The target was a bacterial peptidase C39 domain-containing protein.

Target sequence: MSLKYYPQETEYSCGPAAMRIALSGLKIEKSEEELIKLLNTSAKHGTYFQDFILLTKKLKLSYISEANSSISNLTNLLKNKYIIIICYYSKKEQCDHFSVVKKMDKENIYFSDPWFGQNHKYSLSYFQTIWRNIGRPNPAKKWFLAIKK

Starting design, a 69-residue minibinder: EEEFLAIAEKAESPDATPEDLLEFFASLMENPELYSDEQASAYFANQPDLAERLDAALDAEEEEEEEQQ

Predicted complex (target, then binder):
Amino acid sequence: MSLKYYPQETEYSCGPAAMRIALSGLKIEKSEEELIKLLNTSAKHGTYFQDFILLTKKLKLSYISEANSSISNLTNLLKNKYIIIICYYSKKEQCDHFSVVKKMDKENIYFSDPWFGQNHKYSLSYFQTIWRNIGRPNPAKKWFLAIKK
Amino acid sequence: EEEFLAIAEKAESPDATPEDLLEFFASLMENPELYSDEQASAYFANQPDLAERLDAALDAEEEEEEEQQ
């Protein structure tokens, strides 16, 4: 797996930073500053799910994005070599948070996380309770964006 | 902490209602100092049935909110 790790540069830029990490796995390099502009990210609203989709289309990437998904679906997407961005509610930070799925096993999901580090994990049981958008701006649950070239 | 433990005990009961589960989750998530993410992660790893029931309760609440909007 060839994800390059880039920590987020601001408190509101987890979306652009997650996208930066994900795109690096496709050998596409962009700065966080560039991605903030491309994703229309701001301190006021963070990053909208739709803006991820628009950028993915602009870059002409193959993609699947859905809400109401499942742990099983994430496993299948990883097996099919997709790089996956998800959004979960972070108890520690008290906000919705974007991250990149690194791997999964029977007990845990592992992230290359722009805030918490390149080896961040939760148990699958806990993750399923927080894999939902509790706050604005993205009213959805169990959302993902899966990309590949 | 004592009130949280009482709420948690009620949520762990086989008789817990969806409302009991939602109250537990709200208390857990709204109080980041009570339990760390690591402690919450370990707790639910040892309570997979509770996690499934809570997930279902959260989905049902979110569905009701969407229908009212």

The site centered on a target helix bearing Ser125, Tyr126, Gln128 and Thr129. Around it lay strands carrying Tyr89, Gln94, Tyr122 and Ser123, and loops carrying Lys91, Lys92, Arg132, Lys141 and Lys142. All structures and binding outcomes here were computed, and none was tested experimentally. Each variant made swaps in the binder and was compared with the working design, the best so far.

## Variant 1: Leu28Glu/Glu62Asp

Leu28, in helix 2, made a backbone hydrogen bond to target Lys91. Glu62, in helix 4, paired with target Arg132 and packed against Lys141. Binding dropped sharply, per the model. Glu28 formed a salt bridge with Lys91 and Asp62 kept the old contacts, but binder residues 31, 32 and 37 lost contacts around target Lys91, Lys92 and Gln94, perhaps outweighing the new bridge.

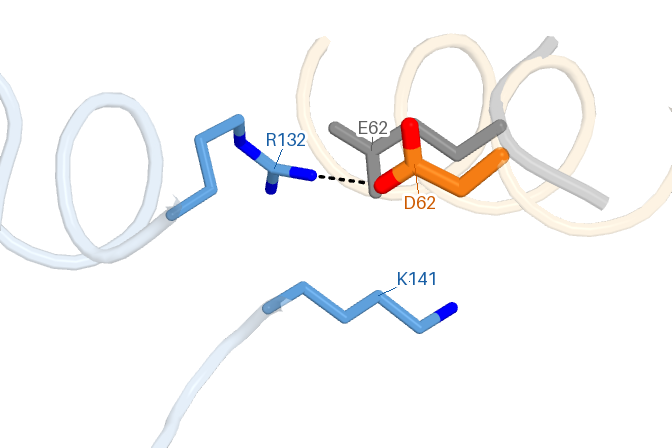
Glu62Asp beside target Arg132 and Lys141, with the old side chain gray, the new one orange and the target's residues blue. Dashes in these pictures mark polar contacts in a single prediction; some don't hold up in repeat predictions, and the text doesn't count them.

## Variant 2: Ala40Val/Asp59Thr

Ala40, in helix 3, rested on target Tyr126, and Asp59, in helix 4, formed salt bridges with target Arg132 and Lys141. The pair was predicted to strengthen binding and was carried forward. Val40 reached Lys91 as well as Tyr126, while Thr59 merely packed against Lys141. Valine's extra nonpolar surface may have more than repaid the lost bridges, though neither swap was tested alone.

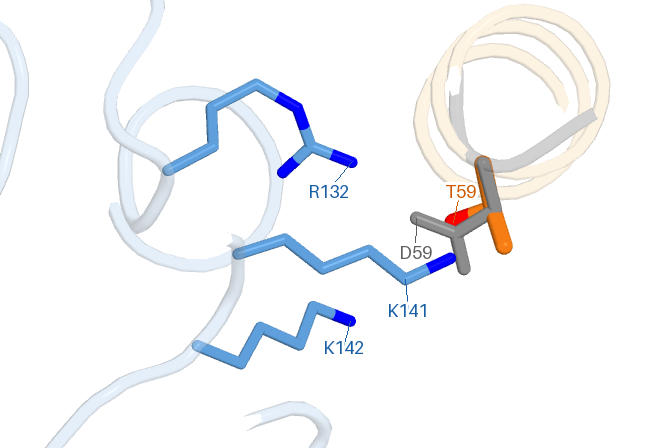
Asp59Thr with target Arg132, Lys141 and Lys142.

## Variant 3: Ala45Met/Glu62Asp

Ala45, in helix 3, grazed target Ser123 and Ser125, while Glu62 lay against target Arg132 and Lys141. The modelled complex seemed much more loosely bound. Met45 reached target Glu107 and Ser123. Asp62 kept its salt bridge but no longer packed on Arg132, and binder Asp55 lost its bridge to that arginine. Both variants containing Asp62 fared badly, suggesting that glutamate's length mattered.

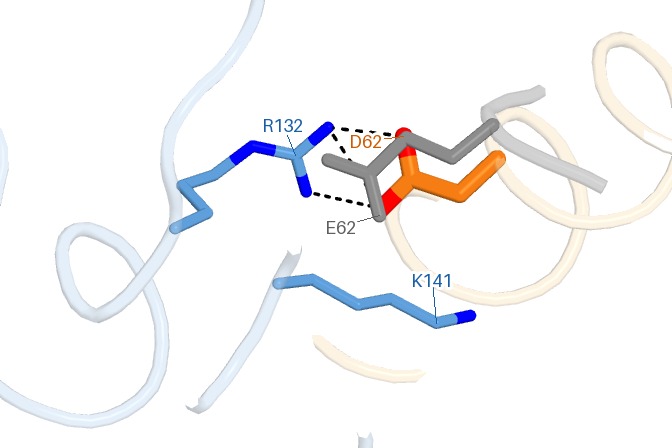
Glu62Asp with target Arg132 and Lys141.

## Variant 4: Asp55Glu/Thr59Val

In helix 4, Asp55 packed on target Gln128 and bridged Arg132 and Lys142, and Thr59 touched target Lys141. The swaps were a large predicted loss for binding. Glu55 kept both bridges but left Gln128, Val59 scarcely reached Lys141, and binder Glu62 stopped packing on Arg132. Preserving charge apparently did not preserve fit.

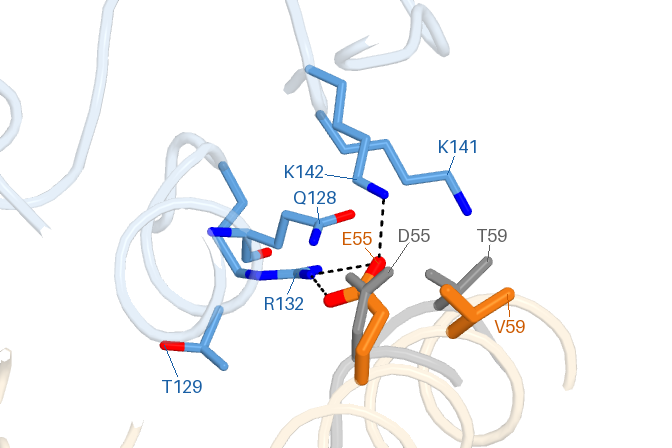
Asp55Glu/Thr59Val with target Gln128, Arg132, Lys141 and Lys142.

## Variant 5: Ser41Asp/Glu52Asn

Ser41, in helix 3, hydrogen-bonded to target Ser123 and packed on Tyr126. Glu52, in helix 4, only brushed target Gln128. Predicted affinity was higher, and this became the working design. Asp41 bonded to Ser123's backbone and side chain and packed on both Tyr122 and Tyr126. Asn52 hydrogen-bonded to Gln128, and binder Glu38 gained a salt bridge with target Lys92. Short polar side chains seemed to suit these polar partners.

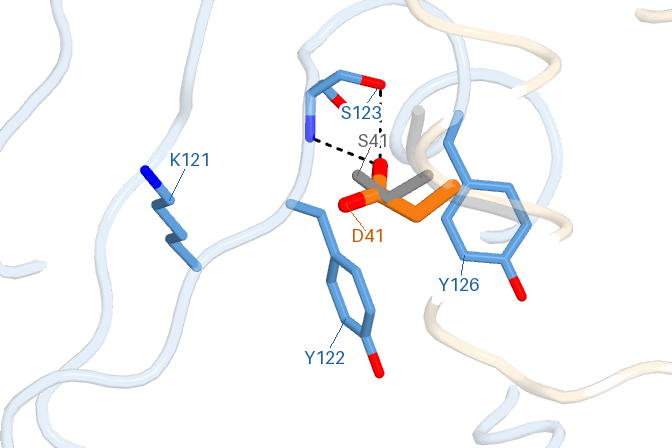
Ser41Asp with target Lys121, Tyr122, Ser123 and Tyr126.

## Variant 6: Phe25Ala/Glu63Asn

Phe25, in helix 2, packed on target Thr129, and Glu63, in helix 4, paired with target Lys141. Binding fell, per the model. Ala25 made no lasting contact, and Asn63 replaced the salt bridge with a hydrogen bond. Alanine was probably too small to reach Thr129, although the lost charge may have contributed.

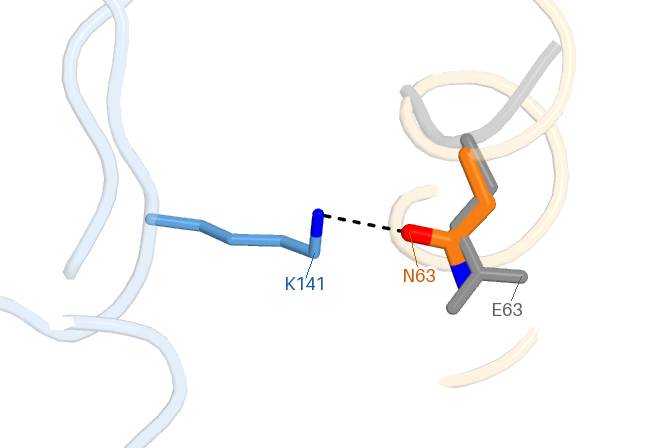
Glu63Asn beside target Lys141.

## Variant 7: Leu5Glu/Phe25Tyr

Leu5, in helix 1, had no steady contact with the target, and Phe25 lay on target Thr129. The swaps were predicted to strengthen binding, and both were kept. Tyr25 retained the packing and added hydrogen bonds to Thr129's backbone and side chain. Binder Met29 also picked up target Tyr126, and Leu58 reached Thr129. Glu5 stayed off the interface, making the new hydroxyl the likelier cause.

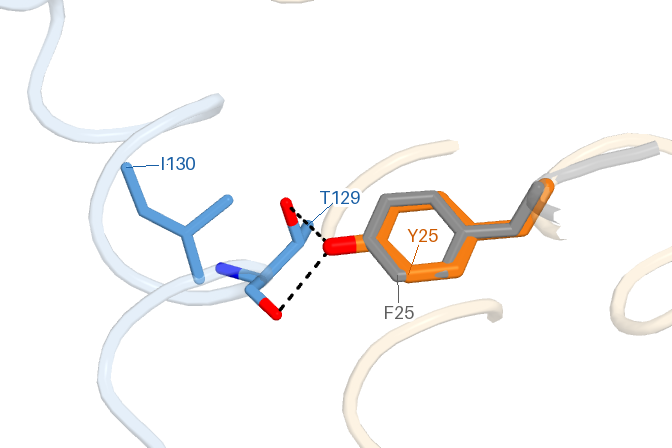
Phe25Tyr with target Thr129 and Ile130.

## Variant 8: Tyr35Phe/Asp55Tyr

Tyr35, in a loop, made a backbone hydrogen bond to target Lys91, while Asp55 touched target Gln128 and bridged Arg132 and Lys142. The computed complex seemed far more loosely bound. Phe35 kept its bond. Tyr55 touched Gln128 and hydrogen-bonded to Lys142, but both bridges vanished, and binder Leu58 and Glu62 stopped packing on Arg132. A bulky, neutral ring was probably a poor match for this basic pair.

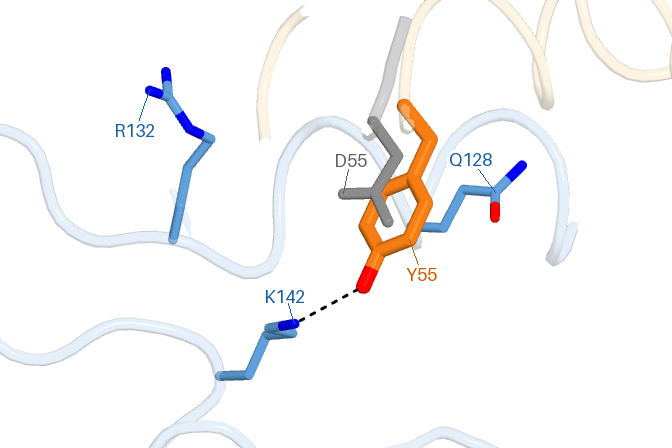
Asp55Tyr with target Gln128, Arg132 and Lys142.

## Variant 9: Glu1Asn/Glu9Arg

Neither Glu1, at the N-terminus, nor Glu9, in helix 1, had a steady target contact. The pair was roughly binding-neutral in prediction and was not kept. The new residues also stayed clear of the target, presumably why even a charge reversal mattered little.

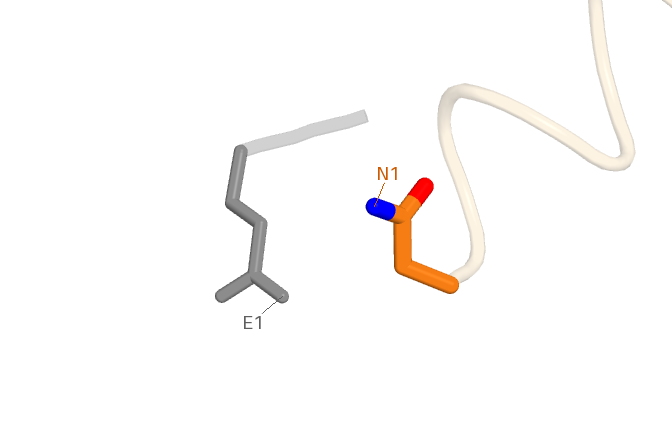
Glu1Asn, with the old binder overlaid on the new pose and no target residue near enough to draw.

## Variant 10: Glu23Ala/Glu63Asp

Glu23, in helix 2, made no lasting target contact, and Glu63 by now only grazed target Lys141. Predicted affinity was about the same, so the working design stood. Ala23 remained out of contact, while Asp63 formed a salt bridge with Lys141. An ion pair at the interface's edge may have been worth little in competition with water.

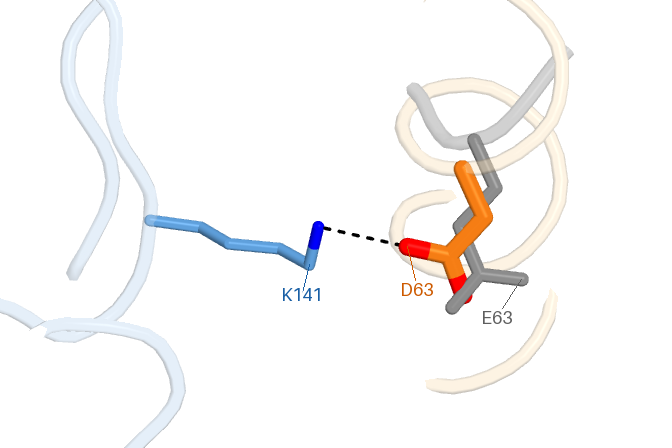
Glu63Asp beside target Lys141.

## Variant 11: Tyr25Asn/Tyr35Asp

Tyr25 packed on and hydrogen-bonded to target Thr129, and Tyr35's backbone bonded to target Lys91. Binding dropped, per the model. Asn25 lost Thr129, Asp35 hardly touched Lys91, and binder Glu38 lost its bridge to target Lys92. Together with Ala25, this suggested that position 25 needed a ring's reach, which polarity could not replace.

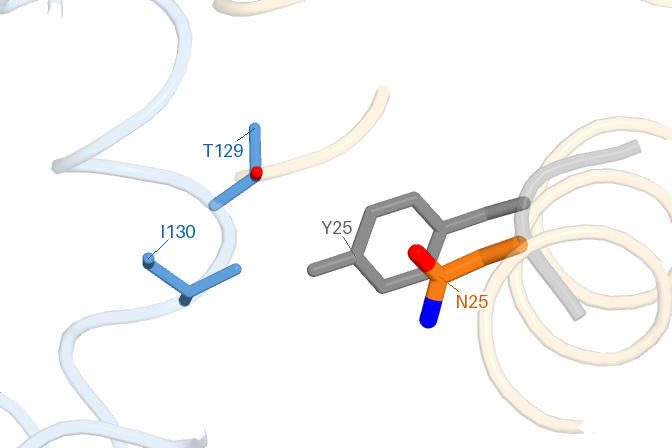
Tyr25Asn with target Thr129 and Ile130.

## Variant 12: Pro32Trp/Leu58His

Pro32, in a loop, rested on target Gln94, and Leu58, in helix 4, packed on target Thr129 and Arg132. The pair was predicted to weaken binding greatly. No reliable pose emerged, so new contacts could not be read. Tryptophan may have distorted the loop, or histidine may have fitted poorly into leucine's space.

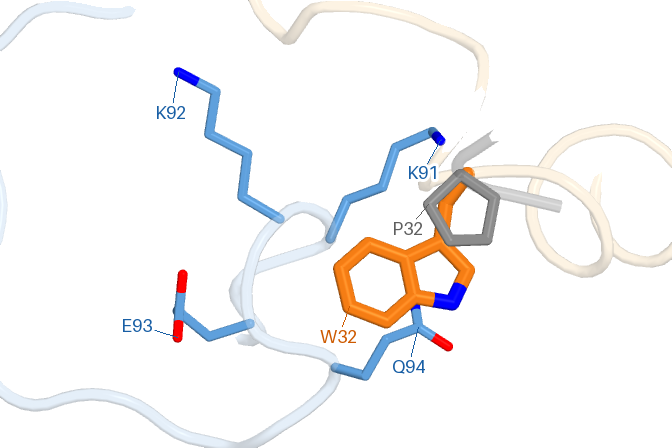
Pro32Trp overlaid on the earlier design's pose, with target Lys91, Lys92, Glu93 and Gln94.

## Variant 13: Met29Ala/Leu58Tyr

Met29, in helix 2, packed among target Tyr89, Lys91 and Tyr126, its backbone bonding to Gln94. Leu58 lay against target Thr129 and Arg132. The modelled complex seemed much more loosely bound, and its arrangement was uncertain. Alanine could have left a gap among the target's tyrosines, and Tyr58 could have crowded its neighbors.

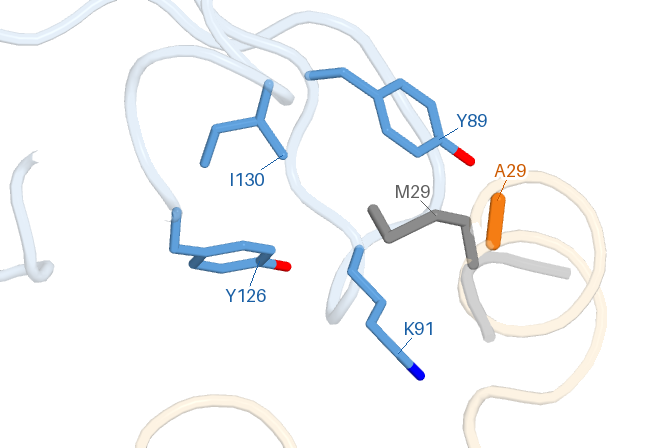
Met29Ala overlaid on the earlier design's pose, with target Tyr89, Lys91, Tyr126 and Ile130.

## Variant 14: Pro32Gly/Ala51Tyr

Pro32 touched target Gln94, and Ala51, in helix 4, sat against target Ser125. These swaps were a heavy predicted loss for binding. Gly32 lost Gln94. Tyr51 engaged target Gln128 and Thr129, but binder Asn52 and Asp55 lost Gln128, and Leu58 lost Thr129. The ring seemingly displaced existing contacts, and glycine may have loosened the loop.

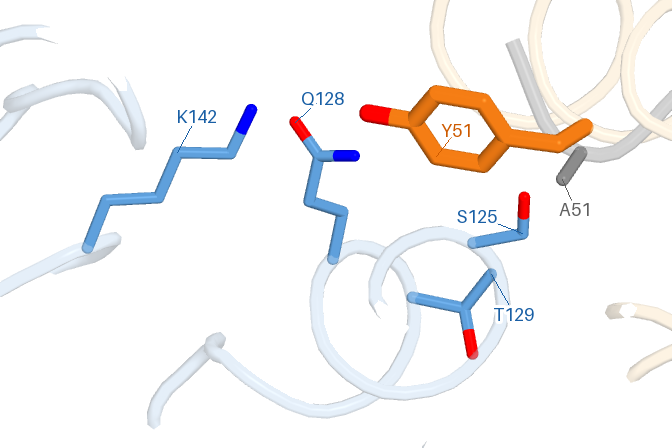
Ala51Tyr with target Ser125, Gln128, Thr129 and Lys142.

## Variant 15: Glu38Lys/Asp55Gly

Glu38, in helix 3, paired with target Lys92, and Asp55 with target Arg132 and Lys142. Predicted affinity was much lower. Neither new residue held a target contact, and binder Asn52's bond to target Gln128 also disappeared. Lys38 probably faced repulsion from Lys92, while glycine removed a carboxylate and may have weakened helix 4.

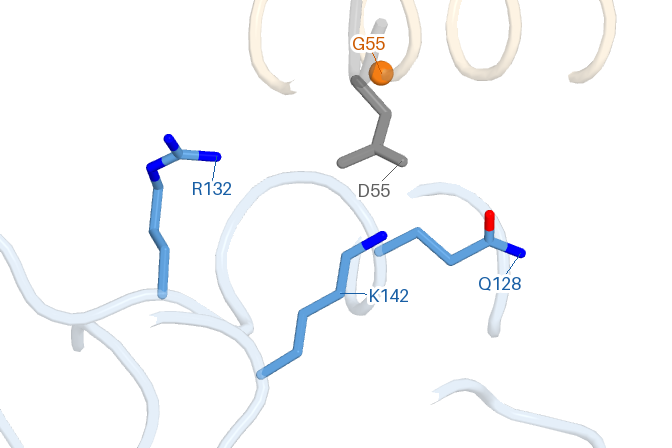
Asp55Gly with target Gln128, Arg132 and Lys142.

## Variant 16: Leu54Gln/Leu58Asp

Both helix 4 leucines packed on target Thr129, and Leu58 also touched Arg132. Binding fell steeply, per the model, and no dependable pose was found. Polar replacements likely dismantled a nonpolar patch, which an acid near Arg132 could not make up for.

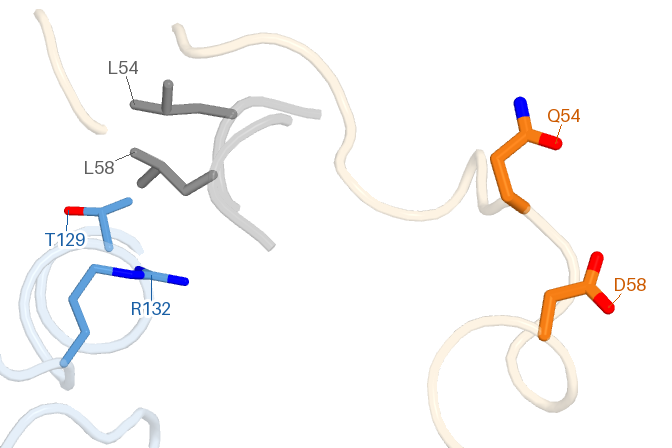
Leu54Gln/Leu58Asp overlaid on the earlier design's pose, with target Thr129 and Arg132.

## What the predictions favored

The best design was variant 7, carrying Leu5Glu/Phe25Tyr/Ala40Val/Ser41Asp/Glu52Asn/Asp59Thr. It was predicted to bind far better than the start, with a confidently modelled interface.

Final sequence: EEEFEAIAEKAESPDATPEDLLEFYASLMENPELYSDEQVDAYFANQPDLANRLDAALTAEEEEEEEQQ

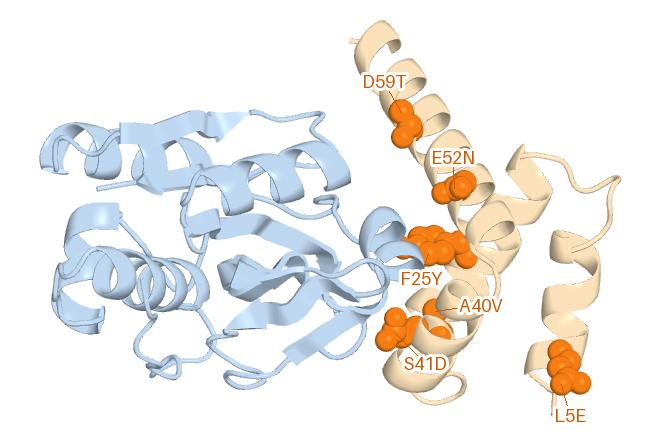
The final complex, with the target pale blue, the binder pale orange and side chains that differ from the start as orange spheres.

Because swaps came in pairs, preferences at single positions remained inferences. The predictions favored nonpolar packing along the target helix: binder Met29, Val40 and Phe44 on Tyr126, and Leu54 and Leu58 on Thr129, joined by Tyr25 with both ring and hydroxyl. Short polar residues fitted alongside, Asp41 at target Ser123 and Asn52 at target Gln128. The target's basic loops were matched by binder acids of suitable length: Asp55 for Arg132 and Lys142, Glu62 for Arg132, and Glu38 for Lys92.

The predictions argued against replacing Asp55 or Leu58, since every variant that did so fared far worse. They also disfavored shortening Glu62, shrinking positions 25 or 29, enlarging Ala51 and replacing Pro32. Extra salt bridges at the rim, as at position 63, offered little on their own.